A cysteine on a helix, flanked by methionine and glutamine side chains and close to an arginine-bearing strand, marks our site on the PH domain of human Pleckstrin homology domain-containing family M member 2.

The target sequence: TITKEGMLHYKAGTSYLGKEHWKTCFVVLSNGILYQYPDRTDVIPLLSVNMGGEQCGGCRRANTTDRPHAFQVILSDRPCLELSAESEAEMAEWMQHLCQAVS

The starting binder, a 123-residue nanobody: QLQLVESGGGLVQAGGSLRLSCTASGFTLGMGWFRQGPGKEREFVASINLVGGGTYYADSVKGRFTISRDNAKNTLYLQMNSLKSEDTAVYYCAASLLYRGKPPISEKDYAYWGKGTRVTVSS

Modelled complex:
């Protein structure tokens, strides 16, 4: 069962001069697992996170990024997944569902 | 930056009731109330999560205080019943933009704070 899905931006990297590089991705939250795909038609995710499992350290609102409406999924042993929605309302909906999936 | 504004403080007789409100200027994940009485360190009162309705109360207020929130209005409430002189304090609203699966109870878990509203309970 899919809880929420949609296009988001993710931070793919930061240049030498500190400029953030954001790319689009397709994100699916289903049965407590967050899947990040390069685009809507891909079948192999860039990342899979069990939100209720040991690999997830929580969720955080991000407010010092180049893109607005940004938020993070904290990961145990790798850099956090940094995402950005097109609106504050869409970000709030994502965060509500993601936080609900965190045990 | 996120701003928190408390209201509803005042003077009340022991045994009375008072309802505090706190309006946040934007989205929050966890919210809570702290208080600082005369000559005392600031202490935790209650907290509530954005989701799941998870609440947590300090032992000194359990059964007397009720925390709630209206997410559509970004507003936090504290209903205080059966007030005692020991409840006299400045009450602070606090907000967290980090969620780790349970309501935060430590001051260090909260990044944003209001200026406080004074509650005085007379005997």
């Amino acid at each position: 069962t899919i809880t929420k899905e949609g296009m988001l931006h993710y931070k793919a990297g930061t240049s030498y001069l500190g400029k953030e590089h954001w790319k689009t991705c397709f994100v699916v939250l289903s049965n407590g697992i967050l899947y990040q795909y390069p685009d809507r038609t891909d079948v192999i995710p860039l990342l899979s996170v069990n939100m209720g499992g040991e690999q997830c350290g929580g969720c955080r609102r991000a407010n010092t990024t180049d893109r607005p409406h940004a938020f993070q999924v904290i990961l145990s042993d790798r850099p956090c997944l940094e995402l950005s929605a097109e609106s504050e309302a869409e970000m709030a909906e994502w965060m509500q569902h993601l936080c609900q999936a965190v045990s | 930056q996120l701003q928190l504004v408390e209201s509803g403080g005042g003077l009340v007789q022991a045994g009375g009731s008072l309802r505090l409100s706190c309006t946040a200027s934007g989205f929050t994940l966890g919210m809570g109330w702290f208080r600082q009485g005369p000559g005392k360190e600031r202490e935790f009162v209650a907290s509530i999560n954005l989701v799941g309705g998870g609440t947590y109360y300090a032992d000194s207020v359990k059964g007397r205080f009720t925390i709630s929130r209206d997410n559509a209005k970004n507003t936090l409430y504290l209903q205080m019943n059966s007030l005692k002189s020991e409840d006299t304090a400045v009450y602070y609203c606090a907000a967290s933009l980090l969620y780790r699966g349970k309501p935060p109870i430590s001051e260090k878990d909260y990044a944003y704070w209001g200026k406080g509203t004074r509650v005085t309970v007379s005997s």

Every structure and binding verdict here comes from computation rather than experiment. Numbering runs sequentially along each chain, without an antibody scheme. Each variant is built on and compared with the baseline, the best design so far.

Problem: Gain, loss or no change in predicted binding from L29N?

Solution: A large loss. The binder's L29 rests against M95 and C99 on the target helix, whereas the asparagine variant cannot be placed on the target with confidence. A polar amide is probably a poor partner for these sulfur-containing, largely nonpolar side chains.

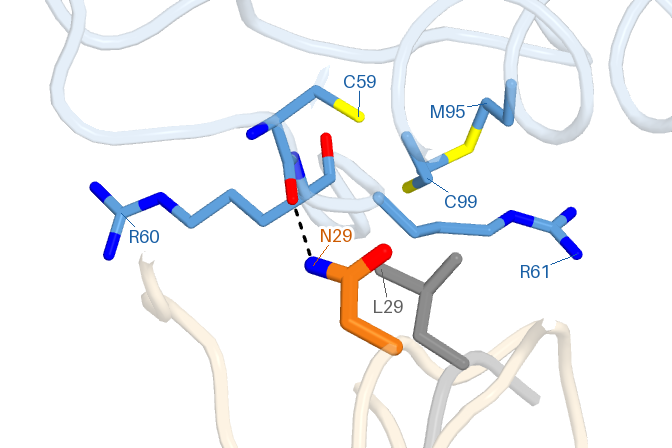
L29N beside target C59, R60, R61, M95 and C99, with the old side chain gray, the new one orange and target residues blue. These views use one predicted model apiece and draw its polar contacts as dashes; the discussion ignores those that don't recur across predictions.

Problem: What is the expected affinity change for V51W/Y99K?

Solution: A large decrease. In the baseline, V51 touches target Q96, C99 and Q100, while Y99 forms a backbone hydrogen bond with target C59 and lies against C99 and V102. The variant has no reliable pose. Tryptophan may crowd the helix, or lysine may bring charge into a nonpolar patch; we cannot separate the two.

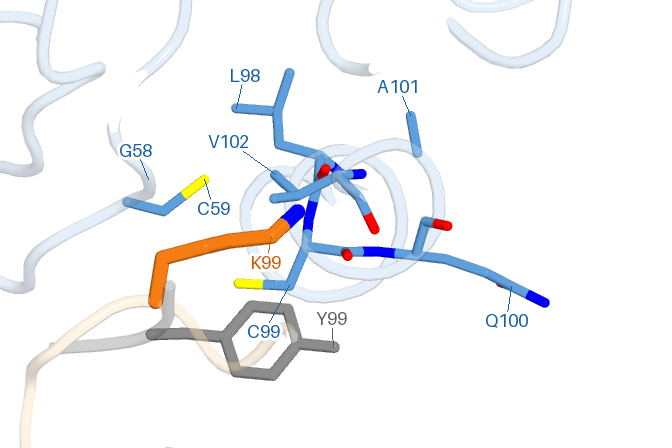
Y99K laid onto the earlier design's pose, near target C59, C99, Q100 and V102.

Problem: Is V51I/L98Q likely to harm binding?

Solution: Yes, likely harmful. The baseline sets V51 against the helix and L98 against target R60, but the variant's placement is uncertain. Leucine can pack along the hydrocarbon stem of an arginine, which glutamine may do less well, though the larger isoleucine could also be responsible.

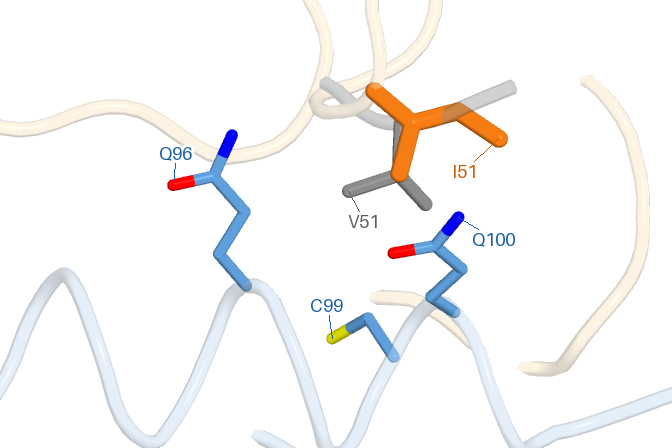
V51I beside target Q96, C99 and Q100.

Problem: How would you characterise the modelled effect of L98P/Y99V?

Solution: Strongly unfavourable. These binder positions run alongside target C59 and R60, and no convincing complex emerges once both change. Proline restricts the backbone and may disturb the neighbouring hydrogen bond to C59, while valine lacks tyrosine's reach toward target C99 and V102.

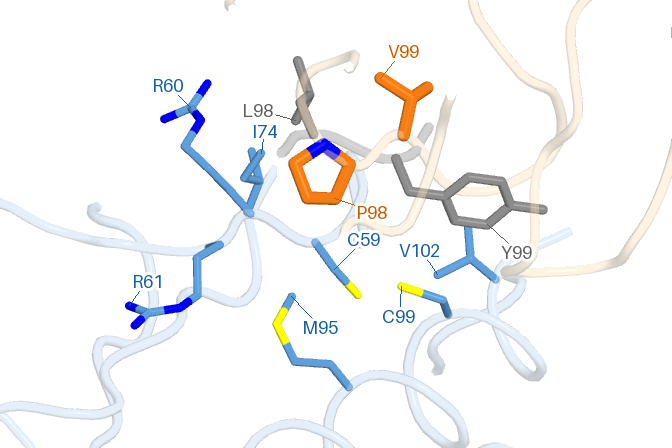
L98P/Y99V laid onto the earlier design's pose, near target C59, R60, C99 and V102.

Problem: Would you predict F27V to be affinity-enhancing, affinity-reducing or neutral?

Solution: Affinity-reducing. The binder's F27 spans R61 on the target strand and M91, A92 and M95 on the helix. Valine is probably too small to bridge them, although there is no trustworthy pose to confirm this.

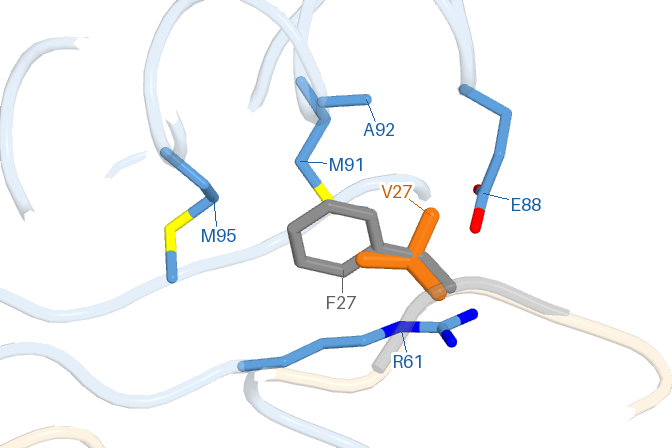
F27V among target R61, E88, M91, A92 and M95.

Problem: Does L29Q/Y99G bring a computed gain, a loss or no change?

Solution: A large loss. Binder L29 and Y99 both contact target C99, and without them the binding arrangement is unresolved. Glutamine adds polarity and glycine removes a side chain while loosening the backbone, so either could undermine this packing.

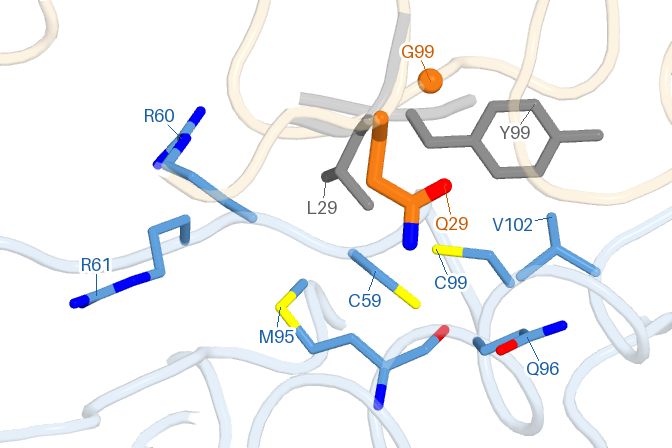
L29Q/Y99G laid onto the earlier design's pose, near target C59, M95, C99 and V102.

Problem: What affinity change do you expect from L50F?

Solution: A large predicted increase. Leucine at binder position 50 reaches only target Q96, whereas phenylalanine also meets M95 and C99. The broad ring plausibly covers more of the helix's nonpolar face. L50F joins the baseline.

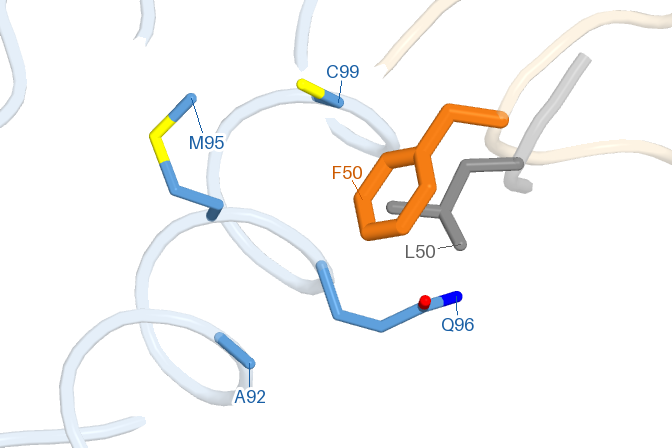
L50F beside target A92, M95, Q96 and C99.

Problem: Is F27L/V51T likely to be harmful to binding?

Solution: Yes, binding is expected to weaken. L27 keeps the ring's packing partners and adds a backbone hydrogen bond to target R61, while T51 retains target C99 and Q100 but loses Q96. Leucine may fill its space less fully, or threonine's hydroxyl may suit the helix less than valine's methyl. Neither substitution is isolated here.

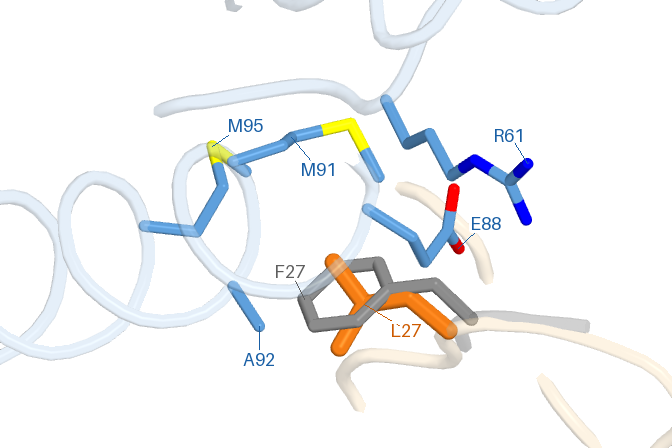
F27L among target R61, E88, M91, A92 and M95.

Problem: How does Y99M affect predicted binding?

Solution: Unfavourably. Methionine preserves the backbone hydrogen bond to target C59 and the contact with C99, but no longer reaches V102. Since the backbone pairing survives, the tyrosine side chain itself appears to matter, probably by covering V102.

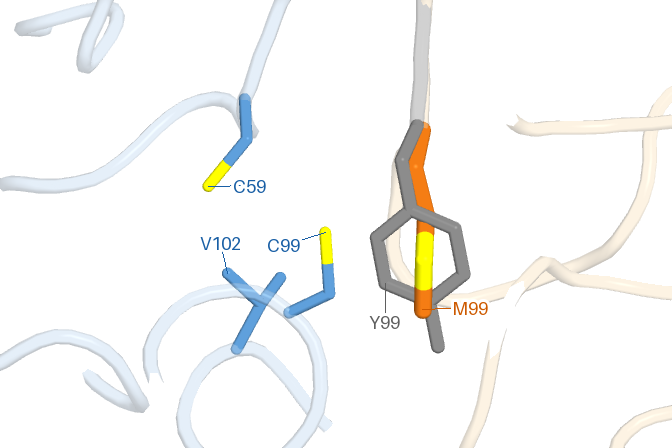
Y99M beside target C59, C99 and V102.

Problem: Is L97G/L98F modelled as affinity-enhancing, affinity-reducing or neutral?

Solution: Sharply affinity-reducing. Binder L97 pairs its backbone with target R61 and also packs against it, while L98 leans on target R60. The variant finds no dependable placement. Glycine may make this stretch too flexible, or phenylalanine may fit poorly beside the strand.

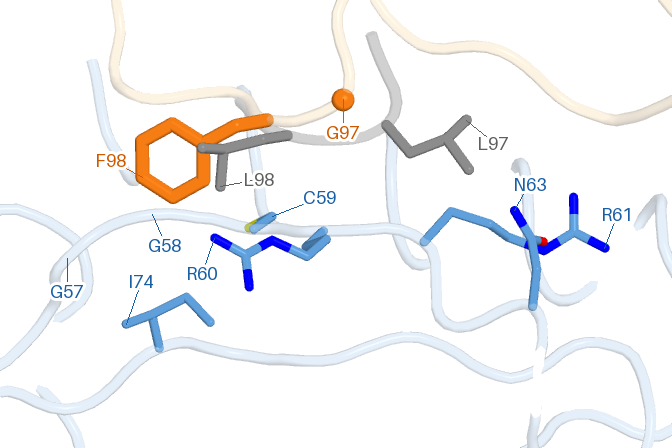
L97G/L98F near target C59, R60, R61, N63 and I74.

Problem: Gain, loss or no change in expected affinity from A111D?

Solution: A gain. Neither alanine nor aspartate at binder position 111 holds a lasting contact with the target, so direct contacts do not explain it. Longer-range attraction to the target's R60 and R61 is one possibility. The baseline now carries L50F/A111D.

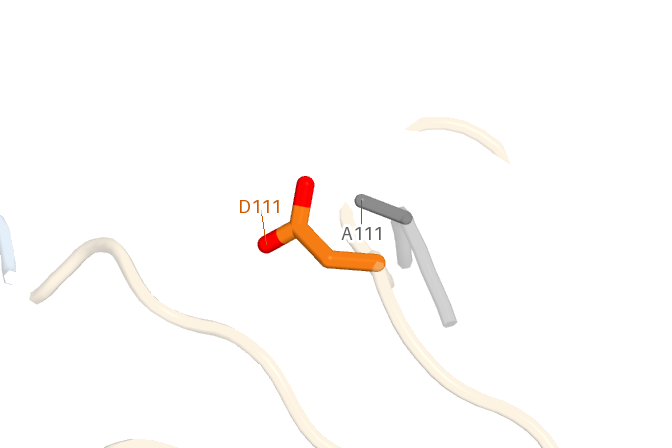
A111D, with no target residue close enough to be drawn.

Problem: What is the expected affinity change for V51I alone?

Solution: A decrease. Isoleucine adds target Q96 to valine's contacts with C99 and Q100, but the neighbouring binder residue F50 loses its hold on Q96 and C99. In this setting, the extra carbon seems to win contact at its neighbour's expense.

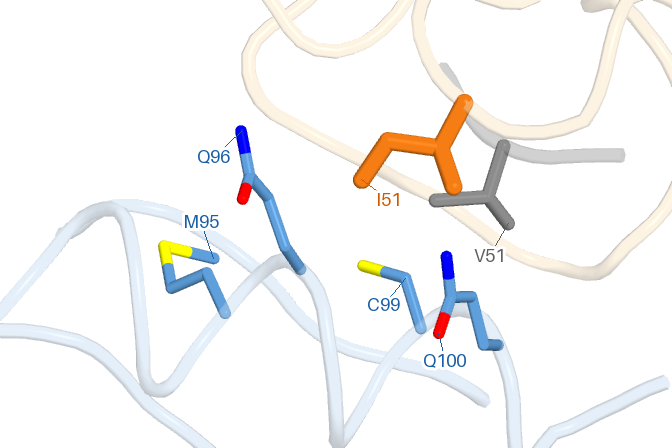
V51I beside target M95, Q96, C99 and Q100.

Problem: Is L98S likely to hurt binding?

Solution: Yes, likely harmful. The binder's leucine lies against target R60, whereas serine only grazes C59 and R60. A short, polar side chain presumably cannot cover the arginine's stem.

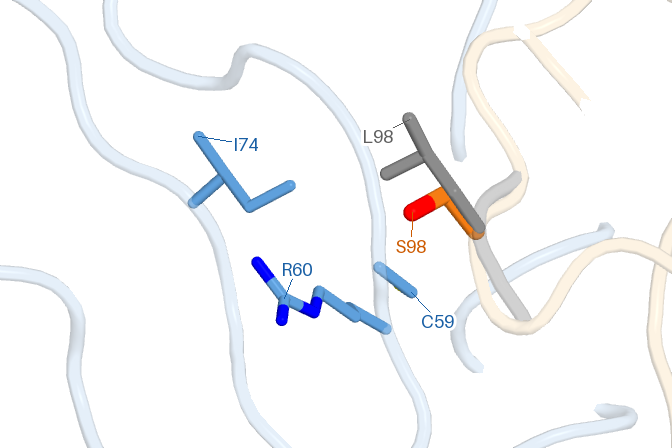
L98S near target C59, R60 and I74.

Problem: How would you describe the computed effect of G101D on binding?

Solution: Very unfavourable. Binder G101 only brushes target V102, yet the aspartate variant has no well-defined pose. So light a contact explains little. The loop may need a backbone shape that glycine adopts easily, or may lack room for a charged side chain.

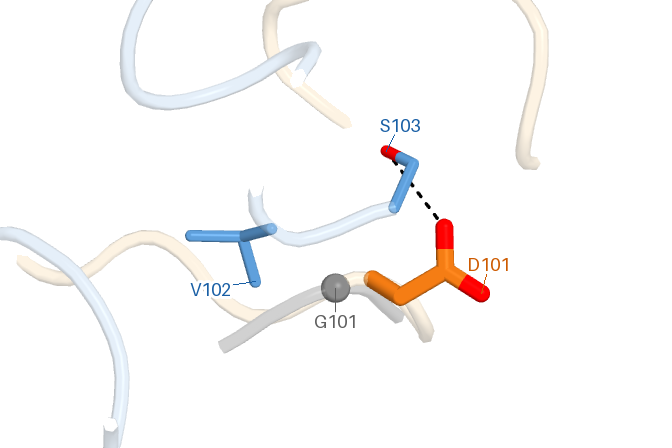
G101D beside target V102 and S103.

Problem: Would you class T28I/V51I as affinity-enhancing, affinity-reducing or neutral?

Solution: Affinity-enhancing, by prediction. Binder position 28 makes no persistent target contact before or after, and position 51 trades target Q100 for Q96 while keeping C99. Elsewhere, binder D111 gains a salt bridge with target R60, while F27 loses a backbone hydrogen bond to target R61, L29 leaves R60 and F50 leaves Q96.

Because V51I alone lowers predicted affinity on this same baseline, T28I appears to make the difference, perhaps by shifting how the binder sits. Whether it would help without V51I is untested. Both substitutions enter the baseline.

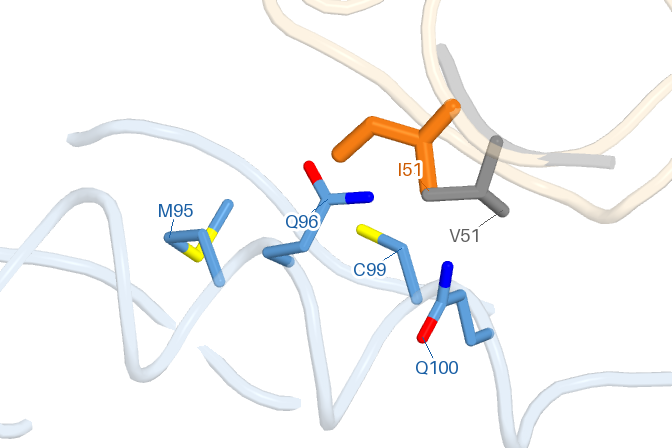
V51I near target M95, Q96, C99 and Q100.

Problem: Gain, loss or no change in modelled binding from L97E/L98I?

Solution: A large loss. E97 keeps the backbone pairing and packing with target R61 and adds a hydrogen bond to N63, while I98 keeps target R60 and adds I74. These contacts do not account for the result. Partly burying a carboxylate may be costly, or isoleucine's branching near the backbone may strain the loop.

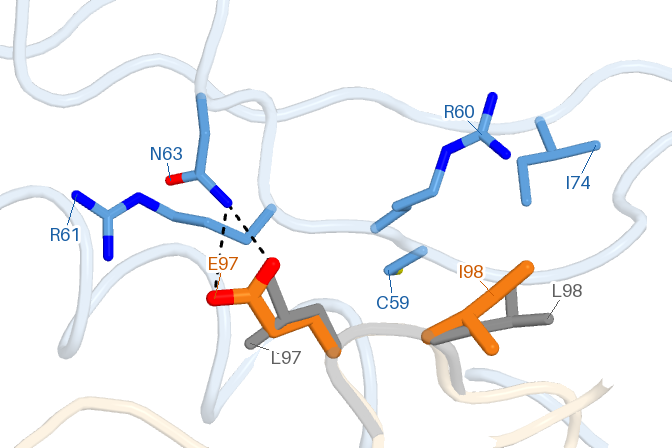
L97E/L98I near target C59, R60, R61, N63 and I74.

The best design overall carries T28I/L50F/V51I/A111D, has a confidently modelled interface and is predicted to bind far better than the start.

Its sequence: QLQLVESGGGLVQAGGSLRLSCTASGFILGMGWFRQGPGKEREFVASINFIGGGTYYADSVKGRFTISRDNAKNTLYLQMNSLKSEDTAVYYCAASLLYRGKPPISEKDYDYWGKGTRVTVSS

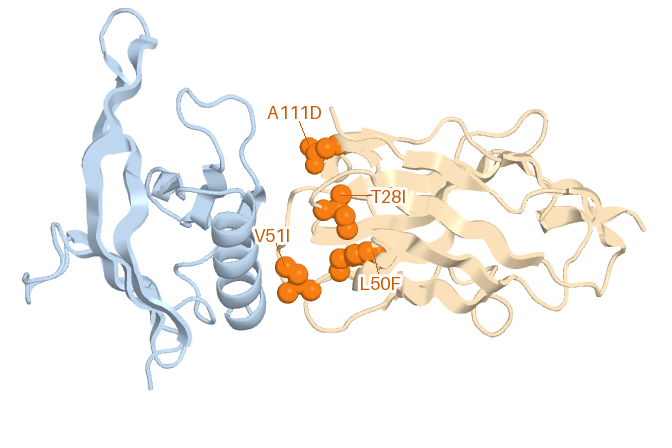
The whole final complex, with the target pale blue, the binder pale orange and side chains that differ from the start as orange spheres.

What, then, does this target want from a binder? Along its helix, the predictions favour nonpolar cover: phenylalanine at binder position 27 between target R61 and M91, A92 and M95, leucine at 29 against M95 and C99, and tyrosine at 99 reaching C99 and V102. Phenylalanine at 50 brings the largest predicted gain, although its helix contacts are not retained in the final model. Position 51 suits a modest aliphatic side chain, with isoleucine favoured only alongside T28I.

Along the strand, the predictions favour backbone pairing of binder positions 97 and 99 with target R61 and C59, and leucines at binder 97 and 98. In the final model, binder D111 meets the charge of target R60, and Y112 hydrogen-bonds to target N63.

The predictions argue against shrinking binder positions 27, 98 or 99, making 29 or 98 polar, and putting aspartate in place of G101. They also favour judging each substitution together with its neighbours, since added contacts can accompany weaker computed binding.